Changing a nanobody against a Streptomycetaceae regulatory protein

The target is a regulatory protein from Streptomycetaceae, or possibly one domain of it: MKTMPIDQSQAMLILASESRPHFKDRDGQQPAIDRATGAHLHLVDVMFAFNGRAEVITVKVPEPGLGKGLKVGLPVVFTGLVASAWENEINGKDRHGISLRADAVTAKAGA

The starting nanobody, numbered sequentially along its chain, is: QWQLVESGGGLVQAGGSLRLSCTASGFKYRILFMAWYRQTAGNEREWVAFIFSNGRTIYAKSVKGRFTISRDNAKNTVYLQMNSLKPEDTAVYYCATAEKEGGRTAREHWGQGTPVTVSS

Co-folded model of the target and the binder:
């Protein structure tokens, strides 16, 4: 798996939903745990706007990294935002994608 | 089956105003936001304004202070009030939404577009 830091300095990142705990199972019984911190991962949906384009991205953040004052529609900043490429085979088909993780997410001043 | 129906486009003189409307219906899952985009000939669509589920709004730099996005929850309709129009605002304006089913990637949906022409 190849991991690359993301430069967010030229993008607008806007919180698109309330953060929520991430689970490995659909019944919500097995917390997804961040390997680096041992903490419960949360999912953060963000509108990522760059060069006139915008898309929704989902970033995994360990619980201690969730900043205070996060509100939908307000700008946020990530600390340690990285993208990781993944590839596997599911049911005889190759699957690939990008996963996103950050150490923290905080409200951007002046929102 | 979902629908996004836009209206309100037309021809207007520079310095004038238009109000665009977009009525949404038939969406099955949570709507994260509704938005206006625009597209000029030969260019990619660019975002103009967003309104989030809690009523908060954001605007592109080029339109901030001149355009206002708003929502009528009773009519499930989003508006774009465009004031102090410039020839540079000439574009096809698209209503858009992001629909999210649980933990899956959000799906973006687009209307057919409503053309706006601002003459100098």
């Amino acid at each position: 798996m190849k991991t690359m830091p993301i430069d967010q300095s030229q993008a607008m990142l806007i919180l698109a939903s309330e953060s929520r705990p991430h689970f490995k199972d659909r019944d919500g019984q097995q917390p997804a745990i961040d390997r680096a911190t041992g903490a419960h991962l949360h999912l953060v949906d963000v509108m990522f706007a760059f060069n006139g384009r915008a898309e929704v991205i989902t970033v995994k953040v360990p619980e201690p990294g969730l900043g205070k004052g996060l509100k939908v529609g307000l700008p946020v900043v990530f600390t340690g935002l990285v993208a990781s490429a993944w590839e596997n085979e599911i049911n005889g088909k190759d699957r690939h994608g990008i996963s996103l993780r950050a150490d923290a997410v905080t409200a951007k001043a002046g929102a | 089956q979902w629908q996004l129906v836009e209206s309100g486009g037309g021809l207007v003189q520079a310095g004038g105003s238009l109000r665009l409307s977009c009525t949404a219906s038939g969406f099955k899952y949570r709507i994260l936001f509704m938005a206006w985009y625009r597209q000029t000939a030969g260019n990619e669509r660019e975002w103009v304004a967003f309104i989030f589920s809690n009523g908060r709004t954001i605007y592109a730099k080029s339109v901030k202070g001149r355009f206002t996005i708003s929502r009528d929850n009773a009519k499930n309709t989003v508006y774009l009030q465009m004031n102090s129009l410039k020839p540079e605002d000439t574009a096809v304006y698209y209503c858009a939404t992001a629909e999210k089913e649980g933990g899956r990637t959000a799906r973006e949906h687009w209307g057919q577009g409503t053309p706006v022409t601002v003459s100098s």

All structures and binding outcomes here are a model's predictions, not measurements.

The first variant changes the binder's phenylalanine 52 to tyrosine, and predicted affinity is far lower. In the parent sequence, this CDR2 ring rests against target Ile14, Ala16, Val72 and Gly73. The variant cannot be placed reliably, perhaps because this nonpolar patch accommodates a hydroxyl poorly.

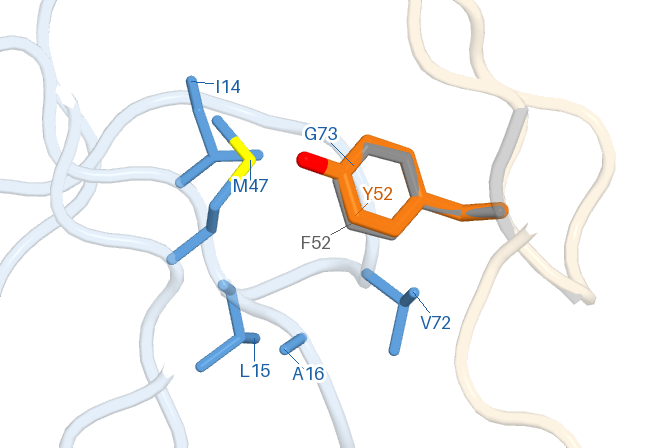
Phenylalanine 52 (gray) to tyrosine (orange), overlaid on the parent's pose, with target Ile14, Ala16, Val72 and Gly73 (blue). In every panel, a dashed line is a polar contact in that particular model; a bond that most other predictions lack is treated as absent in the text.

Changing arginine 56 to leucine and isoleucine 58 to asparagine, both in CDR2, is predicted to be harmful. Leu56 still touches target Gly73 and Leu74 but loses arginine's hydrogen bond to the Val72 backbone. Asn58 gains a bond to the target's Gly73 backbone while losing contact with Met47. Either loss could matter.

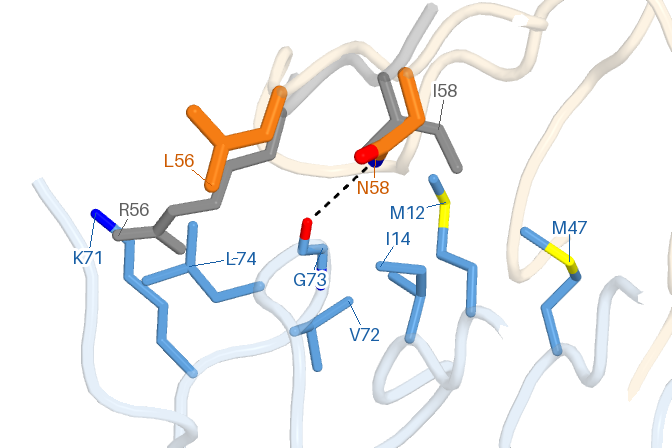
Arginine 56 to leucine and isoleucine 58 to asparagine, near target Ile14, Met47, Val72 and Gly73.

A variant with isoleucine 58 to alanine and glutamate 108 to asparagine is expected to be a weaker binder. Ile58 lies against target Ile14 and Met47, whereas alanine only grazes Ile14. The lost hydrophobic packing may outweigh a new hydrogen bond from Asn108, in CDR3, to the target's Val56 backbone.

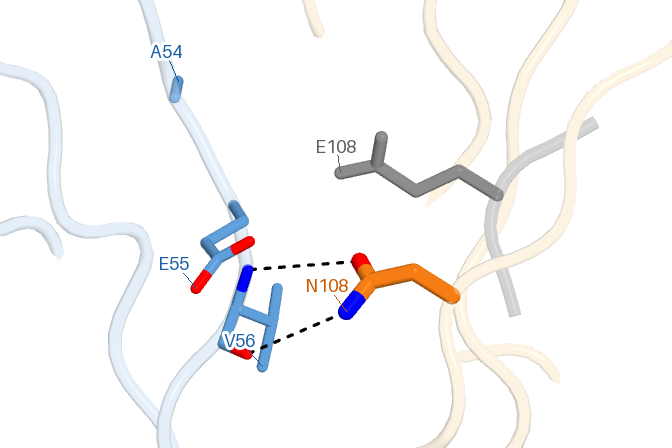
Glutamate 108 to asparagine, beside target Ala54, Glu55 and Val56.

Changing threonine 105 to proline is predicted to boost binding. Neither residue makes lasting contact with the target, so contacts do not explain the gain. Proline restricts the backbone and may steady a useful CDR3 shape. This variant becomes the parent sequence.

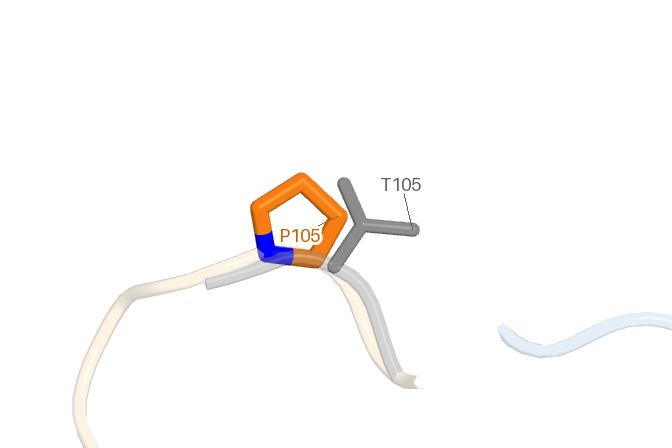
Threonine 105 to proline, with no target residue close enough to show.

With arginine 56 changed to phenylalanine, the nanobody is much less likely to bind, by the model. No dependable complex emerges. Phenylalanine cannot donate the hydrogen bond to target Val72, and its rigid ring may fit badly beside Gly73 and Leu74.

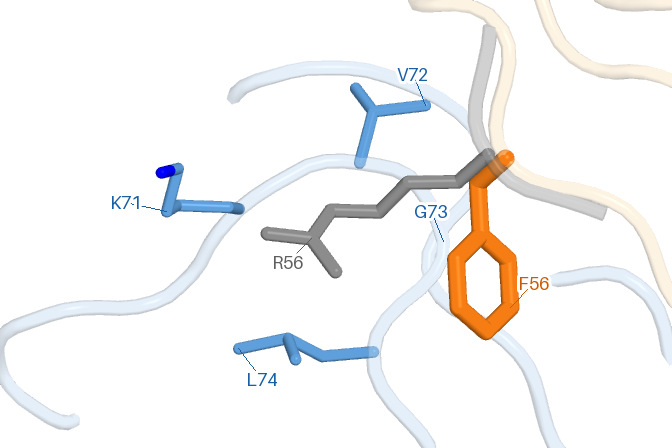
Arginine 56 to phenylalanine, near target Lys71, Val72, Gly73 and Leu74.

Combining phenylalanine 33 to leucine, phenylalanine 50 to tryptophan and arginine 56 to leucine gives far lower predicted affinity. In the parent sequence, Phe33 in CDR1 touches target Val56, and Phe50 in CDR2 covers target Met47 and Ala54. The variant's placement is uncertain, but crowding by tryptophan or loss of the Arg56 hydrogen bond could contribute.

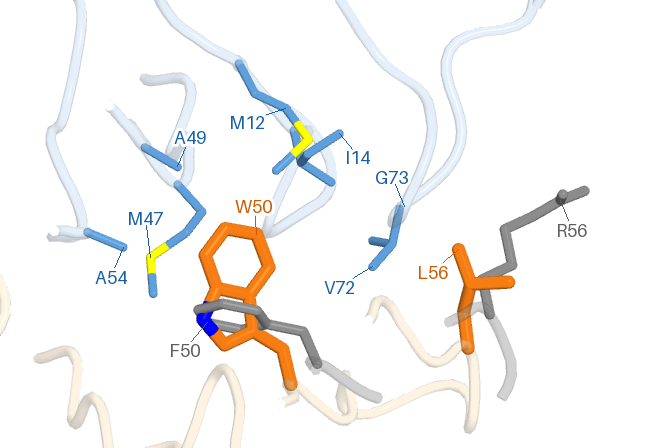
Phenylalanine 50 to tryptophan and arginine 56 to leucine, near target Met47, Ala54 and Val72.

Changing leucine 32 to isoleucine, phenylalanine 52 to methionine and arginine 56 to leucine is predicted to diminish binding sharply. The model finds no convincing arrangement. Flexible methionine may replace the ring poorly against target Ile14 and Ala16, though its effect cannot be separated from those at binder positions 32, in CDR1, and 56.

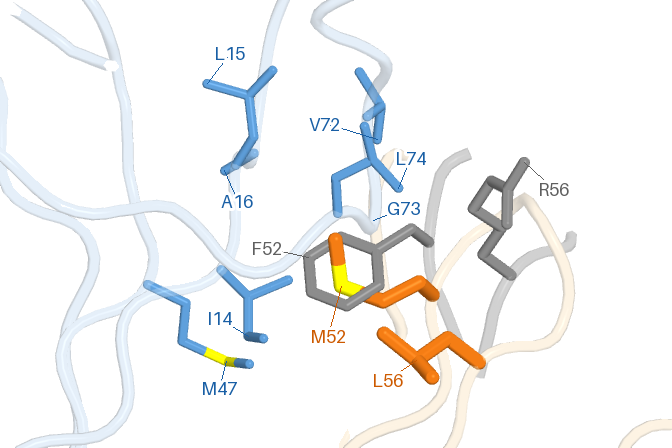
Phenylalanine 52 to methionine and arginine 56 to leucine, near target Ile14, Ala16, Val72 and Leu74.

Together, lysine 28 to threonine, phenylalanine 33 to valine and arginine 107 to isoleucine are predicted to be very harmful. Of the original residues, only Phe33 consistently touches the target, at Val56. The others might influence the shapes of CDR1 and CDR3, but without a reliable complex the cause is unclear.

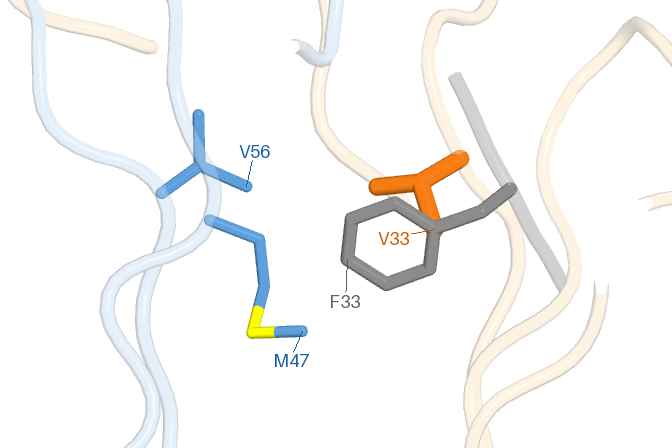
Phenylalanine 33 to valine, beside target Met47 and Val56.

A variant carrying arginine 56 to phenylalanine, alanine 98 to methionine and glutamate 108 to isoleucine is expected to be a much weaker binder. Its position on the target is unresolved. The parent's Ala98 and Glu108 only brush the target strand around Val56. Since Phe56 alone gives a large drop, little can be inferred about these CDR3 changes.

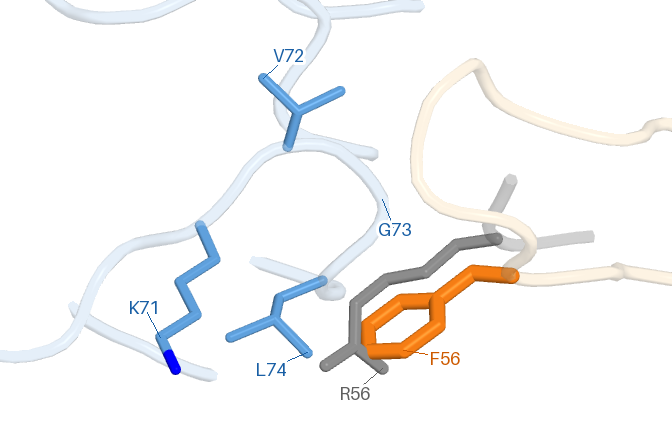
Arginine 56 to phenylalanine, alongside target Lys71 through Leu74.

Changing phenylalanine 33 to arginine, asparagine 54 to glycine and arginine 56 to lysine leaves predicted affinity far lower. In the parent sequence, Asn54 and Arg56 both hydrogen bond to the target's Val72 backbone. The variant has no trustworthy bound structure, but it may loosen this grip while bringing a charge near the target's nonpolar Val56.

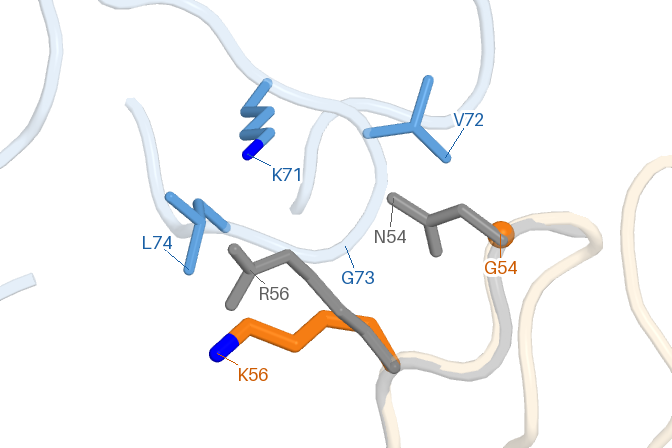
Arginine 56 to lysine and asparagine 54 to glycine, overlaid on the parent's pose near target Lys71 through Leu74.

Pairing phenylalanine 33 to alanine with lysine 100 to serine is predicted to be helpful. Lys100, in CDR3, forms a salt bridge with target Asp45 and a hydrogen bond with Thr58, but sits near the target's positively charged Arg20. Serine gives up those bonds and only skims Arg20, plausibly relieving repulsion. Ala33 no longer reaches target Val56, while binder Leu32 now meets target Ser17 and Asp45, suggesting that the loops settle differently. Neither change can take sole credit, and both enter the parent sequence.

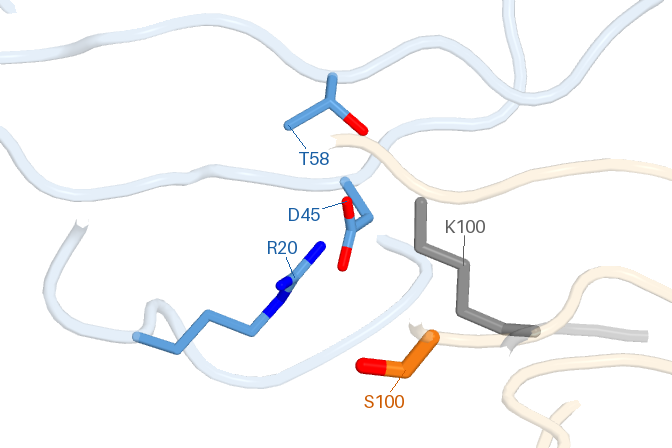
Lysine 100 to serine, near target Arg20, Asp45 and Thr58.

With isoleucine 58 to valine, glycine 103 to tyrosine and glutamate 108 to arginine, the nanobody is expected to be a stronger binder. Val58 preserves the packing against target Ile14 and Met47. In CDR3, Tyr103 trades glycine's backbone hydrogen bond to target His22 for contact with Arg26. Arg108 forms a salt bridge with target Glu55, and the hydrogen bond from this position moves from the target's Val56 backbone to that of Ala54. Better charge matching is a plausible contributor, though it is not tested alone. All three changes are carried forward.

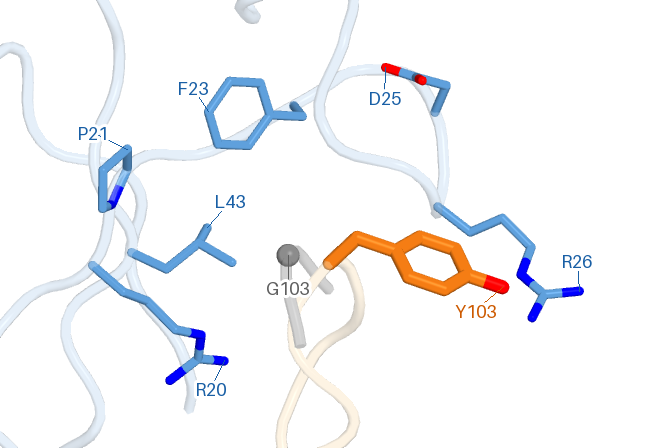
Glycine 103 to tyrosine, near target Arg20, Phe23 and Arg26.

Changing leucine 32 to threonine, asparagine 54 to serine and alanine 106 to isoleucine is predicted to diminish binding greatly. Thr32 keeps contact with target Ser17 but loses Asp45, while Ser54 retains the bond to target Val72. Ile106, in CDR3, adds contacts with target Asp45 and Val56, yet binder Arg108 loses its packing against target Glu55. The extra bulk may shift CDR3, so added contacts need not mean a better fit.

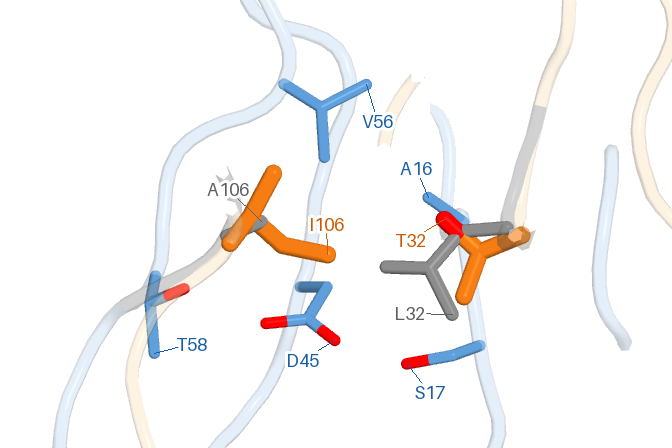
Alanine 106 to isoleucine and leucine 32 to threonine, near target Ser17, Asp45, Val56 and Thr58.

The combination of arginine 56 to aspartate, serine 100 to glutamine and tyrosine 103 to valine is predicted to be harmless, with no clear gain. Asp56 still touches target Gly73 but loses the Val72 bond and Leu74 contact. Gln100 lies against target Arg20 and hydrogen bonds to Asp45, and Val103 meets target Phe23 and Arg26. Gains in CDR3 may offset losses in CDR2. The parent sequence stays as it is.

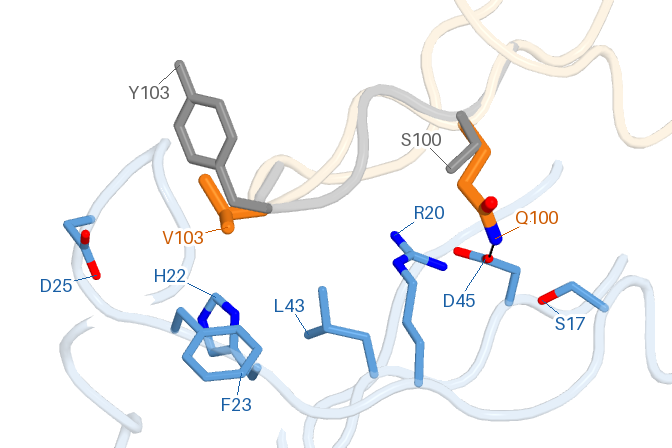
Tyrosine 103 to valine and serine 100 to glutamine, near target Arg20, Phe23 and Asp45.

Changing phenylalanine 50 to isoleucine and phenylalanine 52 to tyrosine makes the nanobody much less likely to bind, by the model. The parent's rings cover the nonpolar surface around target Ile14 and Met47. As with Tyr52 alone, no reliable binding mode is found.

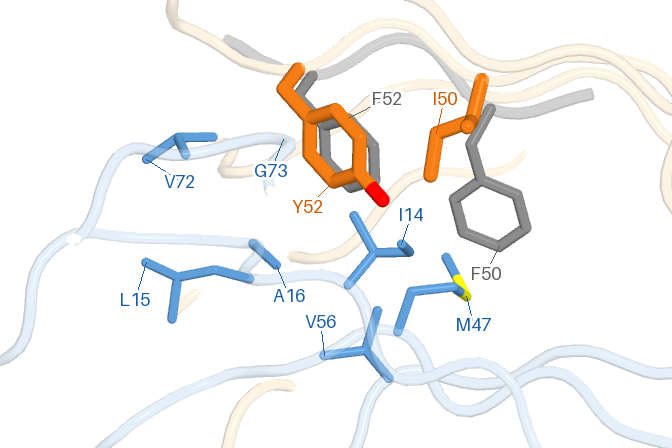
Phenylalanine 52 to tyrosine and phenylalanine 50 to isoleucine, near target Ile14, Ala16, Met47 and Val72.

For phenylalanine 50 to isoleucine alone, predicted affinity is far lower. Ile50 touches target Met47 but no longer Ala54. Binder Trp47 also loses packing against target Gly52 and Arg53, and binder Val58 against target Met47, suggesting that the ring helps seat its neighbours.

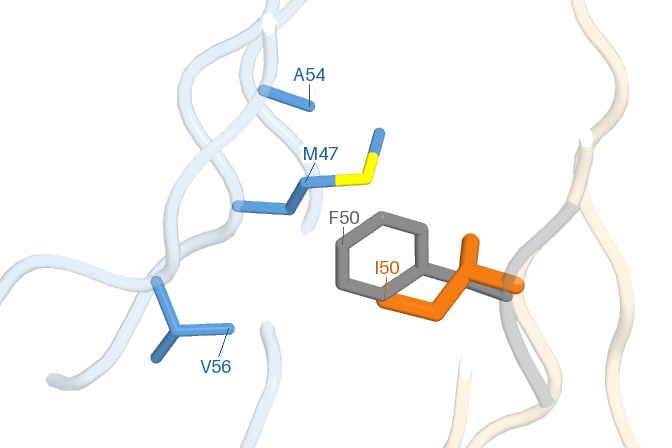
Phenylalanine 50 to isoleucine, beside target Met47, Ala54 and Val56.

The best design carries Ala33, Val58, Ser100, Tyr103, Pro105 and Arg108. Its interface is modelled with confidence, and it is expected to be a far stronger binder than the starting nanobody: QWQLVESGGGLVQAGGSLRLSCTASGFKYRILAMAWYRQTAGNEREWVAFIFSNGRTVYAKSVKGRFTISRDNAKNTVYLQMNSLKPEDTAVYYCATAESEGYRPARRHWGQGTPVTVSS

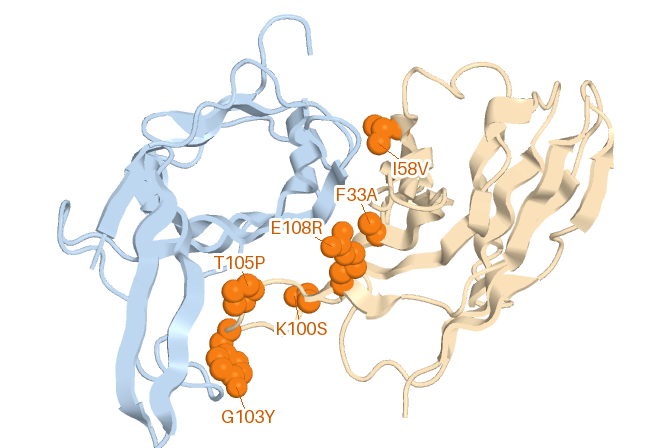
The final complex, with the target pale blue, the binder pale orange and the changed side chains as orange spheres.

The predictions favor a hydrophobic centre over target Ile14, Met47 and Ala54, with phenylalanines at binder positions 50 and 52 and valine or isoleucine at 58. Beside it, the untested framework residues Trp47 and Tyr37 hydrogen bond to the target backbone, and binder Glu44 pairs with target Arg53. Binder Asn54 and Arg56 supply hydrogen bonds to the target's Val72 backbone, although Asp56 is tolerated alongside other changes.

Around this centre, the model prefers Pro105 in the binder and, as groups, small Ala33 with uncharged Ser100, and Val58 with Tyr103 against target Arg26 and positive Arg108 opposite target Glu55. It disfavors binder Tyr52, Ile50 and Phe56 individually. Evidence from combined changes also cautions against alanine or asparagine at 58, leucine at 56, and replacing Leu32 or enlarging Ala106.